# Mutations in a minibinder for an actinomycete single-stranded DNA-binding protein

The target was single-stranded DNA-binding protein from Actinomycetes.

Target sequence: MSYITRTGNLTEAPTLRRNDKDTPYTYARVAVSDRLRDKDTGEWYDGPTIFYSVNVTGQQAEQLVEAAEISGNIRVTFSGDYRVTSYKPEGGEERVQHEVRADEVGVSLRNQRVTVSKIRQGD

Starting binder sequence: GSNKFIKVAPSFELVGGSVDTLDVTEVFTYRDSDGNETTKTDVIRVEKDDPPYEWYLLMYEDWKKKQ

Co-folded model of the target and the binder:
Amino acid sequence: MSYITRTGNLTEAPTLRRNDKDTPYTYARVAVSDRLRDKDTGEWYDGPTIFYSVNVTGQQAEQLVEAAEISGNIRVTFSGDYRVTSYKPEGGEERVQHEVRADEVGVSLRNQRVTVSKIRQGD
Amino acid sequence: GSNKFIKVAPSFELVGGSVDTLDVTEVFTYRDSDGNETTKTDVIRVEKDDPPYEWYLLMYEDWKKKQ
């Protein structure tokens, strides 16, 4: 299992859930597109879009869900343990699932205005 | 892509009235830097033993709450 960092956009508002220990969590789908460079021409072009299934827990899950509810499909950077699985649905082509168990999720400052309020204990 | 924004709108059908098999329709909406929108639709059958099943089951539960 690899540790990765990626930046991209939420594809829809994630939903806050709670496990049996009352710990908040969410699954967020993040679309990531890389800029690539042609070695022969030096030209930049867009690579394929990769969708990550990002599992977020605790206060970060609460804050991510709230942020998306307020601001829509925001741009985020996430880091965590990465797993890739492949599967072939019946009658379909081989597909890949990109999963990340997030250690850290942050709001990207690229092309979006961000206002920060610190969460104080007891608030 | 060079798209600034991607939105996914999932919908679900139960096969045989059970969550053991989900027919998932996902509509992807892409908006490029010029503001042009395009859509693509992907249809997949997800069975209980498929690796993404737990992910799609959670998406189904969330989607159902919003109906």
């Amino acid at each position: 299992m690899s540790y990765i960092t990626r930046t991209g956009n939420l594809t829809e508002a994630p939903t806050l859930r709670r496990n049996d220990k009352d710990t908040p969590y969410t699954y967020a789908r993040v679309a990531v597109s890389d800029r690539l460079r042609d070695k022969d021409t030096g030209e930049w072009y867009d690579g394929p879009t990769i969708f990550y299934s990002v599992n977020v827990t605790g206060q970060q899950a609460e804050q991510l869900v709230e942020a998306a509810e307020i601001s829509g499909n925001i741009r985020v950077t996430f880091s965590g343990d990465y797993r890739v699985t492949s599967y072939k649905p019946e009658g379909g082509e081989e597909r890949v699932q990109h999963e990340v168990r997030a250690d850290e999720v942050g709001v990207s400052l690229r092309n979006q205005r961000v206002t920060v309020s610190k969460i104080r204990q007891g608030d | 892509g060079s798209n600034k924004f991607i939105k996914v709108a999932p919908s679900f059908e139960l096969v045989g009235g059970s969550v053991d098999t989900l027919d998932v329709t996902e509509v992807f909406t892409y908006r490029d830097s010029d503001g042009n929108e395009t859509t693509k639709t992907d249809v997949i059958r997800v069975e209980k033993d498929d690796p993404p099943y737990e992910w799609y089951l959670l998406m189904y539960e969330d989607w159902k709450k919003k109906q």

All structures and effects on binding described here were inferred by computation, not observed in experiments.

## 1. K66Q

K66Q, in the binder's helix, was predicted to bind far worse than the starting design, which served as the reference. Lys66 had made no consistent contact with the target, yet with glutamine there the binder could not be placed reliably. The mutation removed a positive charge, but the contacts did not explain the loss.

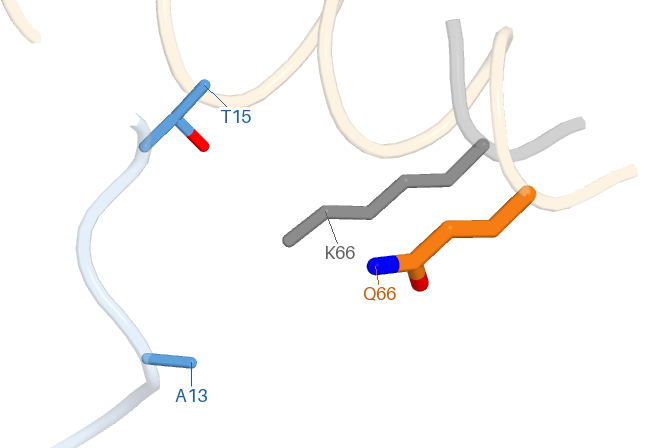
K66Q near target Ala13 and Thr15, with the old side chain in gray, the new one in orange and target residues in blue. Throughout, dashed lines are the polar contacts of just the one model drawn; the description keeps to bonds found in a majority of the models.

## 2. E54D

The helix mutation E54D also gave a variant predicted to bind far worse. Binder Glu54 had only grazed target Tyr27, and no dependable bound arrangement emerged with Asp54. Aspartate keeps the charge on a side chain one methylene shorter, and so faint a contact did not account for so large an effect.

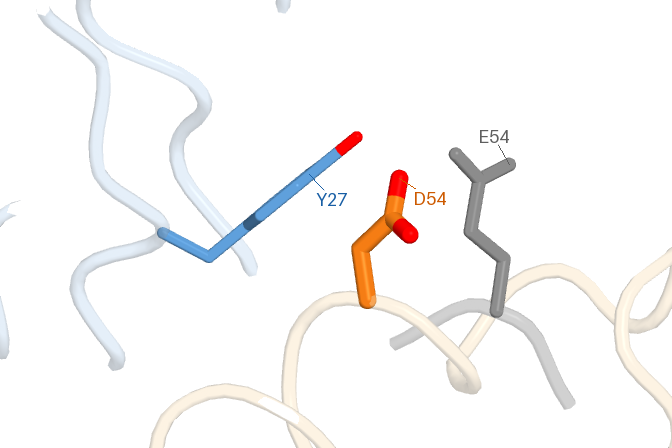
E54D beside target Tyr27.

## 3. I44F

With I44F, in the third strand, the binder was predicted to bind far better, and this variant became the reference. Ile44 had rested against target Tyr87, Pro89 and Arg95, whereas Phe44 lay against Arg95 alone. The backbone of binder Arg45 gained a hydrogen bond to target Tyr87, while binder Pro51 lost contact with target Thr85. An aromatic ring is a good partner for arginine's flat, charged end and may have helped seat the strand in this particular sequence.

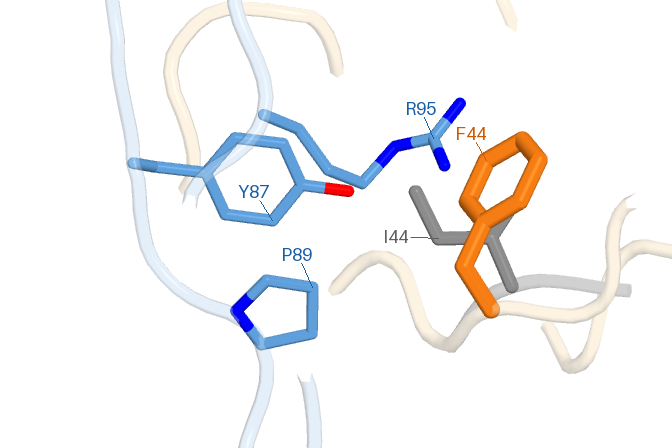
I44F with target Tyr87, Pro89 and Arg95.

## 4. E47S

The E47S variant was predicted to bind about as well as the reference and was not kept. Glu47, on the binder's third strand, had sat near the similarly charged target Glu90, while Ser47 made no lasting contact. Removing the apparent repulsion brought no benefit, perhaps because water already screened the two carboxylates.

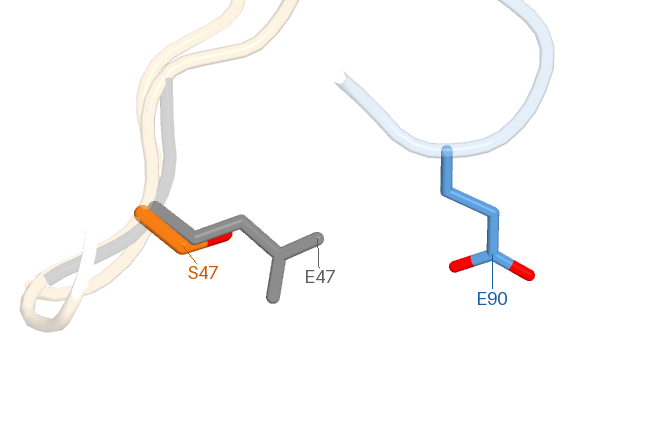
E47S near target Glu90.

## 5. E26P

E26P, in the second strand, was predicted to bind far worse. Binder Glu26 had formed a salt bridge with target Arg29, and the proline variant could not be positioned with confidence. Proline lacks both the negative charge and the backbone NH used in strand pairing, so the cost could have come from the lost bridge, a disturbed sheet or both.

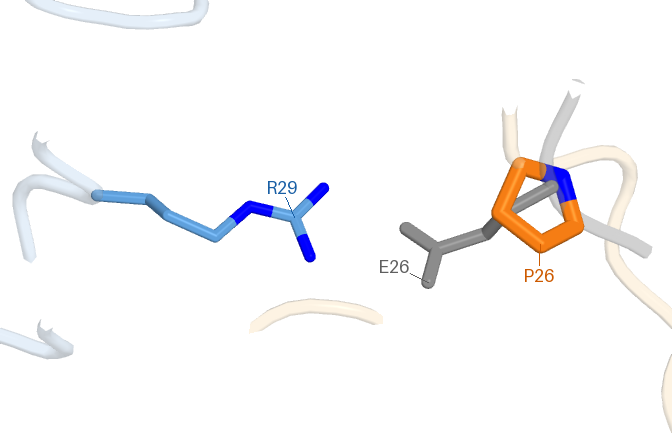
E26P near target Arg29, with the variant superimposed on the reference's pose.

## 6. Y30S

Introducing Y30S on the same strand left the binder predicted to bind far worse. Tyr30 had only brushed target Thr49 and Phe51, and serine kept no steady hold on either. Further away, binder Ser2 lost contact with target Asp46, and binder Phe5 with target Thr11 and Ala31. The tyrosine ring may therefore have acted as a brace for the binder's N-terminal segment.

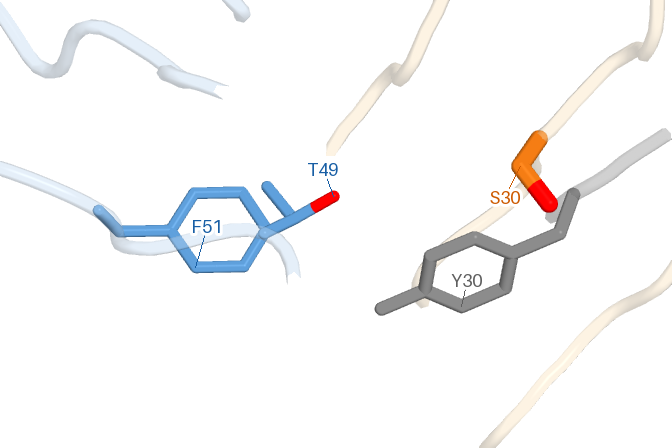
Y30S with target Thr49 and Phe51.

## 7. W55M

The helix variant W55M was predicted to bind better and became the reference, carrying I44F with it. Trp55 had contacted target Tyr27 and Ala28, while Met55 fitted against Tyr27, Arg29 and Ser53. Binder Tyr56 gained a hydrogen bond to target Arg29, binder Glu54 switched its hydrogen bond from target Tyr27 to Tyr25, and binder Pro51 regained target Thr85.

In exchange, binder Ser2 lost contact with target Asp46, and binder Asp62 lost its hydrogen bond to target Thr15. The slimmer, flexible methionine plausibly let the helix settle more comfortably onto the target's strands.

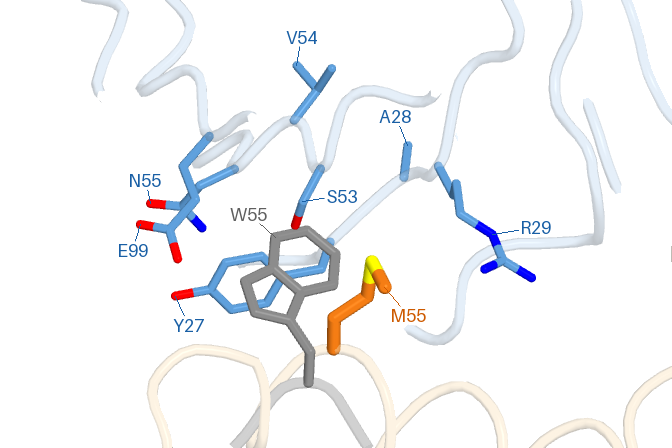
W55M among target Tyr27, Ala28, Arg29, Ser53, Val54, Asn55 and Glu99.

## 8. F44I

The reversion F44I left predicted binding about the same, and the reference kept Phe44. Isoleucine again touched target Tyr87 and Pro89 as well as Arg95. The backbone of binder Val43 gained a hydrogen bond to target Arg95, and binder Ser2 returned to target Asp46. However, binder Arg45 lost its backbone hydrogen bond to target Tyr87 and its salt bridge with Glu90, and binder Pro52 left target Gln97. These exchanges may have balanced out, and phenylalanine's earlier advantage was not apparent with Met55 present.

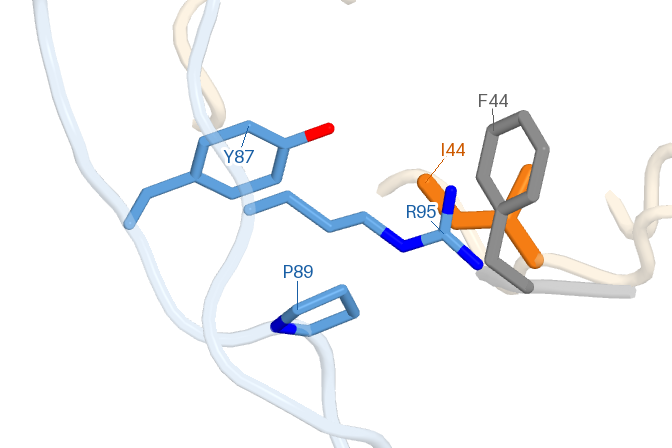
F44I with target Tyr87, Pro89 and Arg95.

## 9. F44Y

F44Y was predicted to bind worse. Tyr44 lay against target Arg95 as phenylalanine had, but binder Arg45 lost its backbone hydrogen bond to target Tyr87. Isoleucine had given up that bond without penalty, so the difference may have been that tyrosine brought no compensating contacts, or that its hydroxyl fitted poorly.

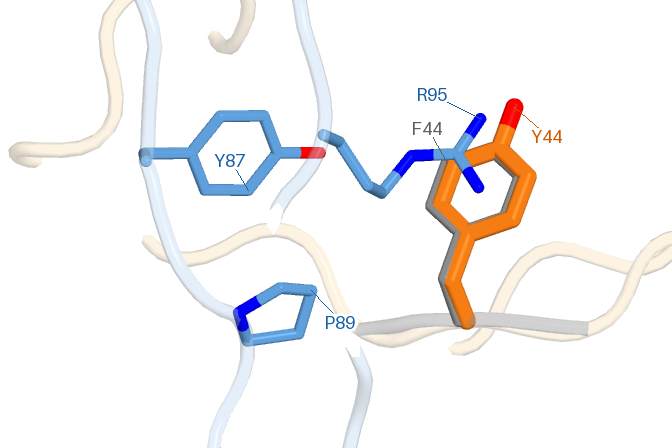
F44Y beside target Tyr87, Pro89 and Arg95.

## 10. F5A

The variant carrying F5A, in the first strand, was predicted to bind far worse. Phe5 had spanned target Thr11, Ala31, Thr49 and Phe51, and alanine reached only the last two. In the binder's helix, Glu54 lost target Tyr25 and Tyr27, and Met55 lost target Arg29. New contacts, including a backbone hydrogen bond between binder Val8 and target Thr11, apparently could not replace the nonpolar surface covered by the ring.

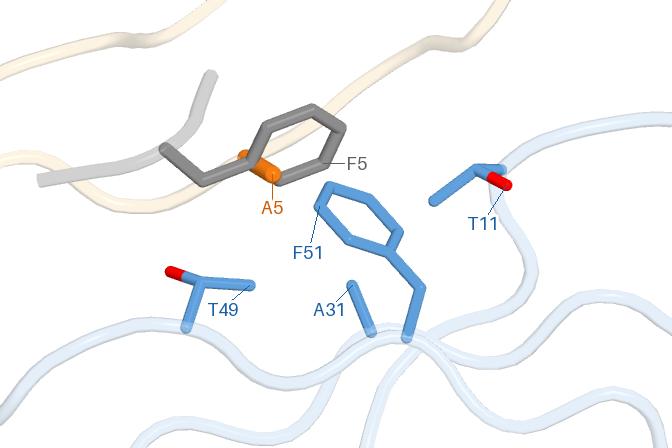
F5A with target Thr11, Ala31, Thr49 and Phe51.

## 11. F44V

Predicted binding was essentially unchanged by F44V, which was not carried forward. Val44 kept the contact with target Arg95 and added Pro89. As with isoleucine, binder Val43 gained a backbone hydrogen bond to target Arg95, while binder Arg45 lost target Tyr87 and Glu90, and binder Pro52 lost target Gln97. Both branched side chains seemed to support a comparable alternative seating of the strand.

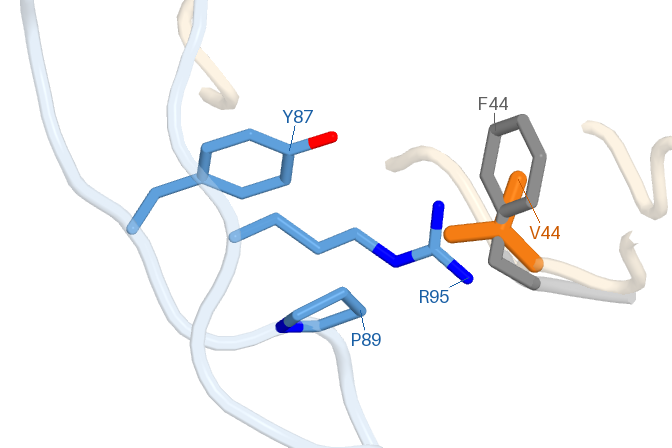
F44V near target Tyr87, Pro89 and Arg95.

## 12. P52N

P52N, in the loop before the helix, was predicted to bind far worse. Pro52 had nestled against target Tyr87 and Gln97. Asparagine stayed against Gln97 and formed a hydrogen bond to it but left Tyr87, and binder Arg45 lost its bonds to target Tyr87 and Glu90. Proline's rigidity and its fit against an aromatic ring probably mattered more than an added polar bond.

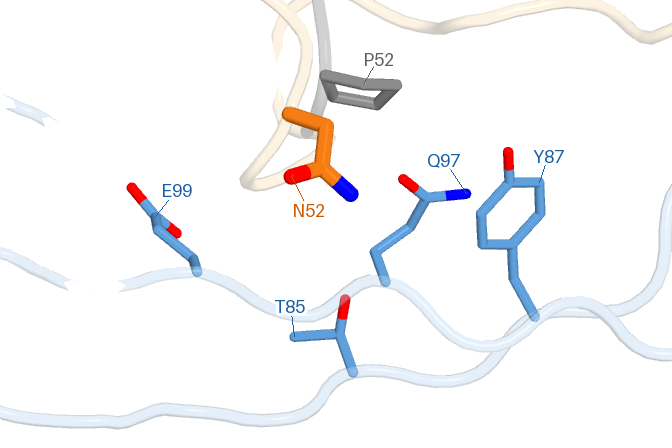
P52N with target Thr85, Tyr87, Gln97 and Glu99.

## 13. D50P

In the same loop, D50P gave a binder predicted to bind far worse. Asp50 had leaned on target Tyr87, and no reliable complex was obtained with Pro50. A third consecutive proline may have forced the loop into an unsuitable shape.

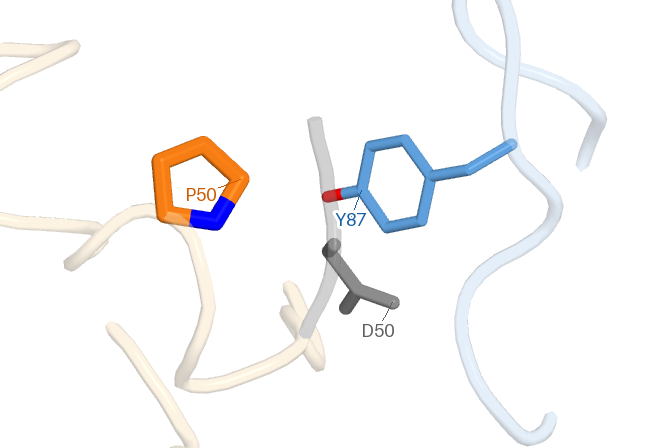
D50P near target Tyr87, with the variant overlaid on the reference's pose.

## 14. P51M

The loop variant P51M was predicted to bind worse. Pro51 had touched target Thr85 and Tyr87, whereas methionine retained only Thr85. Hydrogen bonds from the binder's Arg45 backbone to target Tyr87 and from binder Tyr56 to target Arg29 also disappeared. A flexible side chain seemed a poor substitute for the compact ring that constrained this loop.

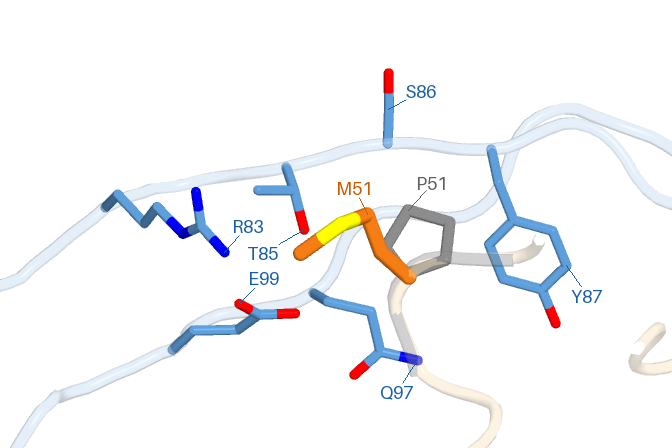
P51M among target Arg83, Thr85, Ser86, Tyr87, Gln97 and Glu99.

## 15. E61R

The charge reversal E61R made little difference to predicted binding, and the reference stood. Glu61, in the binder's helix, had formed a salt bridge with target Arg17, and Arg61 instead placed two positive charges close together. The pair may have been exposed enough to water that neither attraction nor repulsion counted for much.

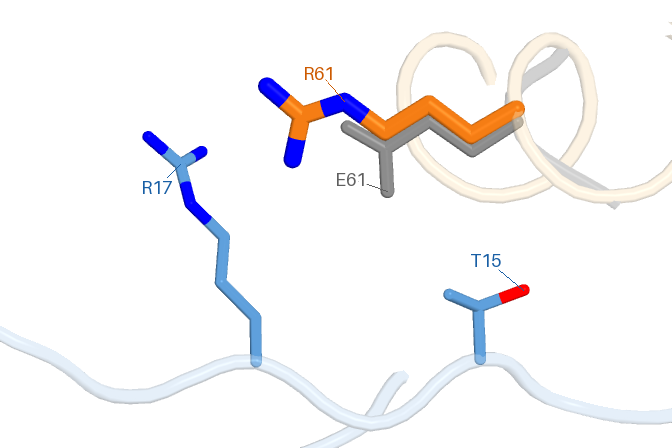
E61R near target Thr15 and Arg17.

## 16. E54D

Made on the reference containing Phe44 and Met55, E54D was predicted to bind about equally well and was not kept. Asp54 stayed against target Tyr27 but lacked glutamate's hydrogen bond to Tyr25, while binder Ser2 regained target Asp46. The contrast with variant 2 suggested that tolerance of the shorter side chain depended on the rest of the binder.

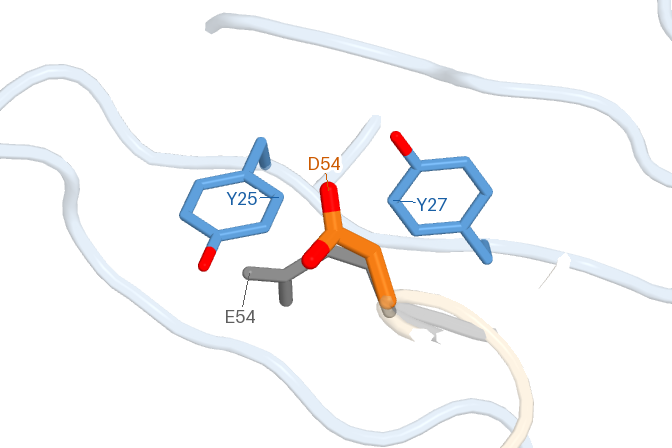
E54D with target Tyr25 and Tyr27.

## 17. D62S

With D62S in the helix, the binder was predicted to bind better, and this variant became the reference. Both Asp62 and Ser62 only skimmed target Ala13 and Thr15, so the contacts did not explain the gain. One possibility was that a small neutral side chain cost less than a carboxylate to partly withdraw from water.

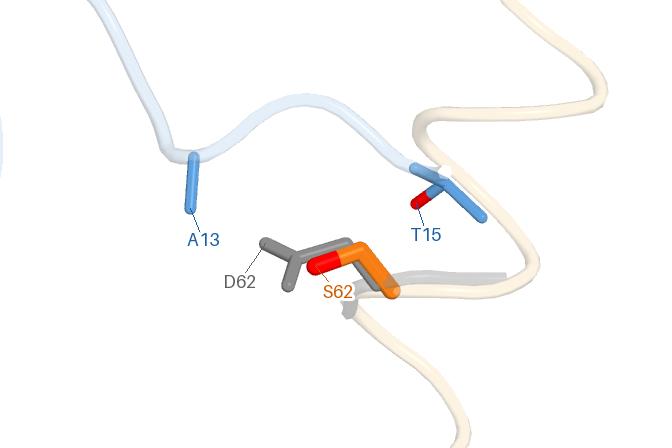
D62S beside target Ala13 and Thr15.

## 18. F5Q

F5Q was predicted to bind worse than the new reference. Glutamine left the patch that Phe5 had covered, target Thr11, Ala31, Thr49 and Phe51, and made only glancing contact with Asn9. Binder Ile6 moved onto target Thr49 and Phe51, and binder Ser2 formed a hydrogen bond to target Asp46. Meanwhile, binder Met55 and Tyr56 lost target Arg29, and binder Leu58 lost target Thr26. As with F5A, removing the ring appeared to disturb the helix too.

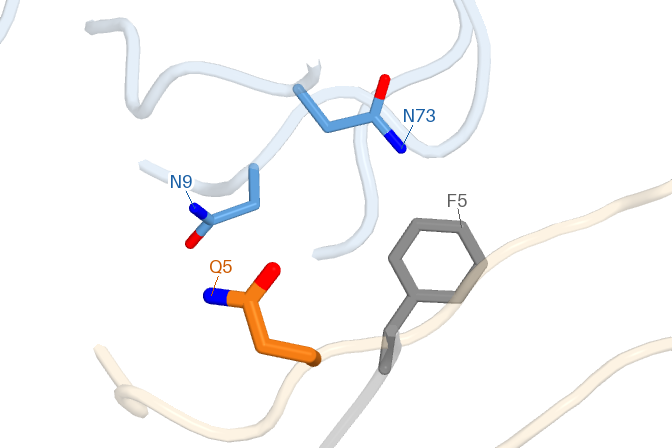
F5Q near target Asn9 and Asn73, with the reference binder superimposed on the variant's pose.

## 19. M55W

The reversion M55W was predicted to bind far worse. Tryptophan kept methionine's contacts with target Tyr27 and Arg29 but exchanged Ser53 for Glu12. Binder Pro51 lost target Thr85, and the hydrogen bonds from binder Tyr56 to target Arg29 and from the binder's Leu58 backbone to target Thr15 disappeared. Together with variant 7, this suggested that the bulky indole kept neighbouring residues from seating well.

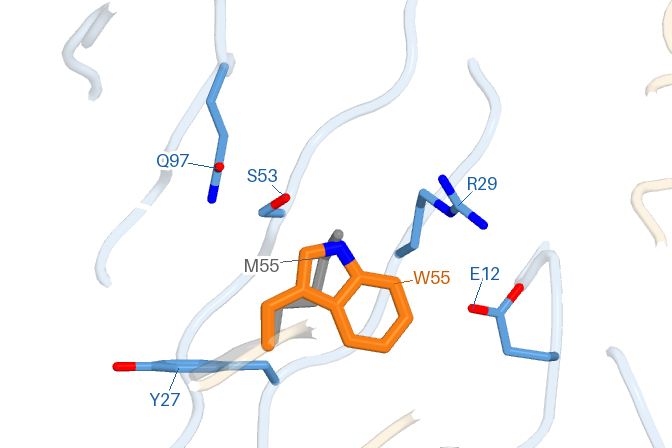
M55W among target Glu12, Tyr27, Arg29, Ser53 and Gln97.

## The best design

Variant 17, combining I44F, W55M and D62S, was the best overall and was predicted to bind far better than the starting design.

Final binder sequence: GSNKFIKVAPSFELVGGSVDTLDVTEVFTYRDSDGNETTKTDVFRVEKDDPPYEMYLLMYESWKKKQ

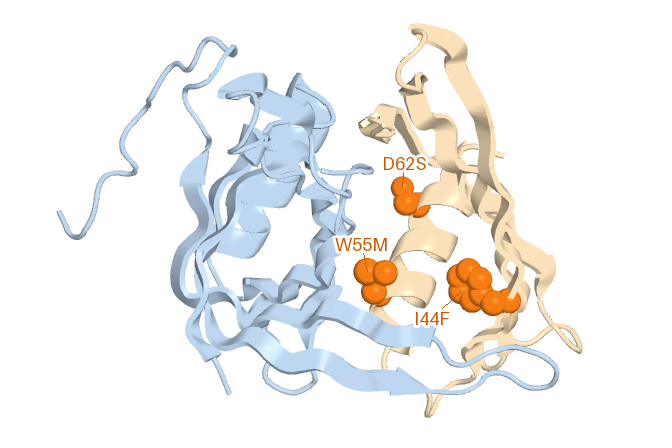
The final complex, with the target in pale blue, the binder in pale orange and side chains that differ from the start as orange spheres.

## What this target wants from a binder

The predictions favored nonpolar side chains of the right shape against the target's strands. At binder position 5, phenylalanine covered target Thr11, Ala31, Thr49 and Phe51 and was preferred to alanine or glutamine. At position 55, methionine suited target Tyr27, Arg29 and Ser53 better than tryptophan. Position 44, against target Arg95, accepted phenylalanine, isoleucine or valine once Met55 was present, but tyrosine was disfavored. Binder Pro51 and Pro52 were preferred beside target Tyr87, and serine was preferred to aspartate at position 62.

Charge mattered little at binder positions 47 and 61. Binder Glu26 paired with target Arg29, although its only replacement, proline, could not isolate the value of that charge. The predictions argued against new prolines at positions 26 and 50 and for retaining binder Tyr30 and Lys66 despite their scant target contact. They also favored keeping binder Glu54, since aspartate was tolerated in one sequence background and very costly in another.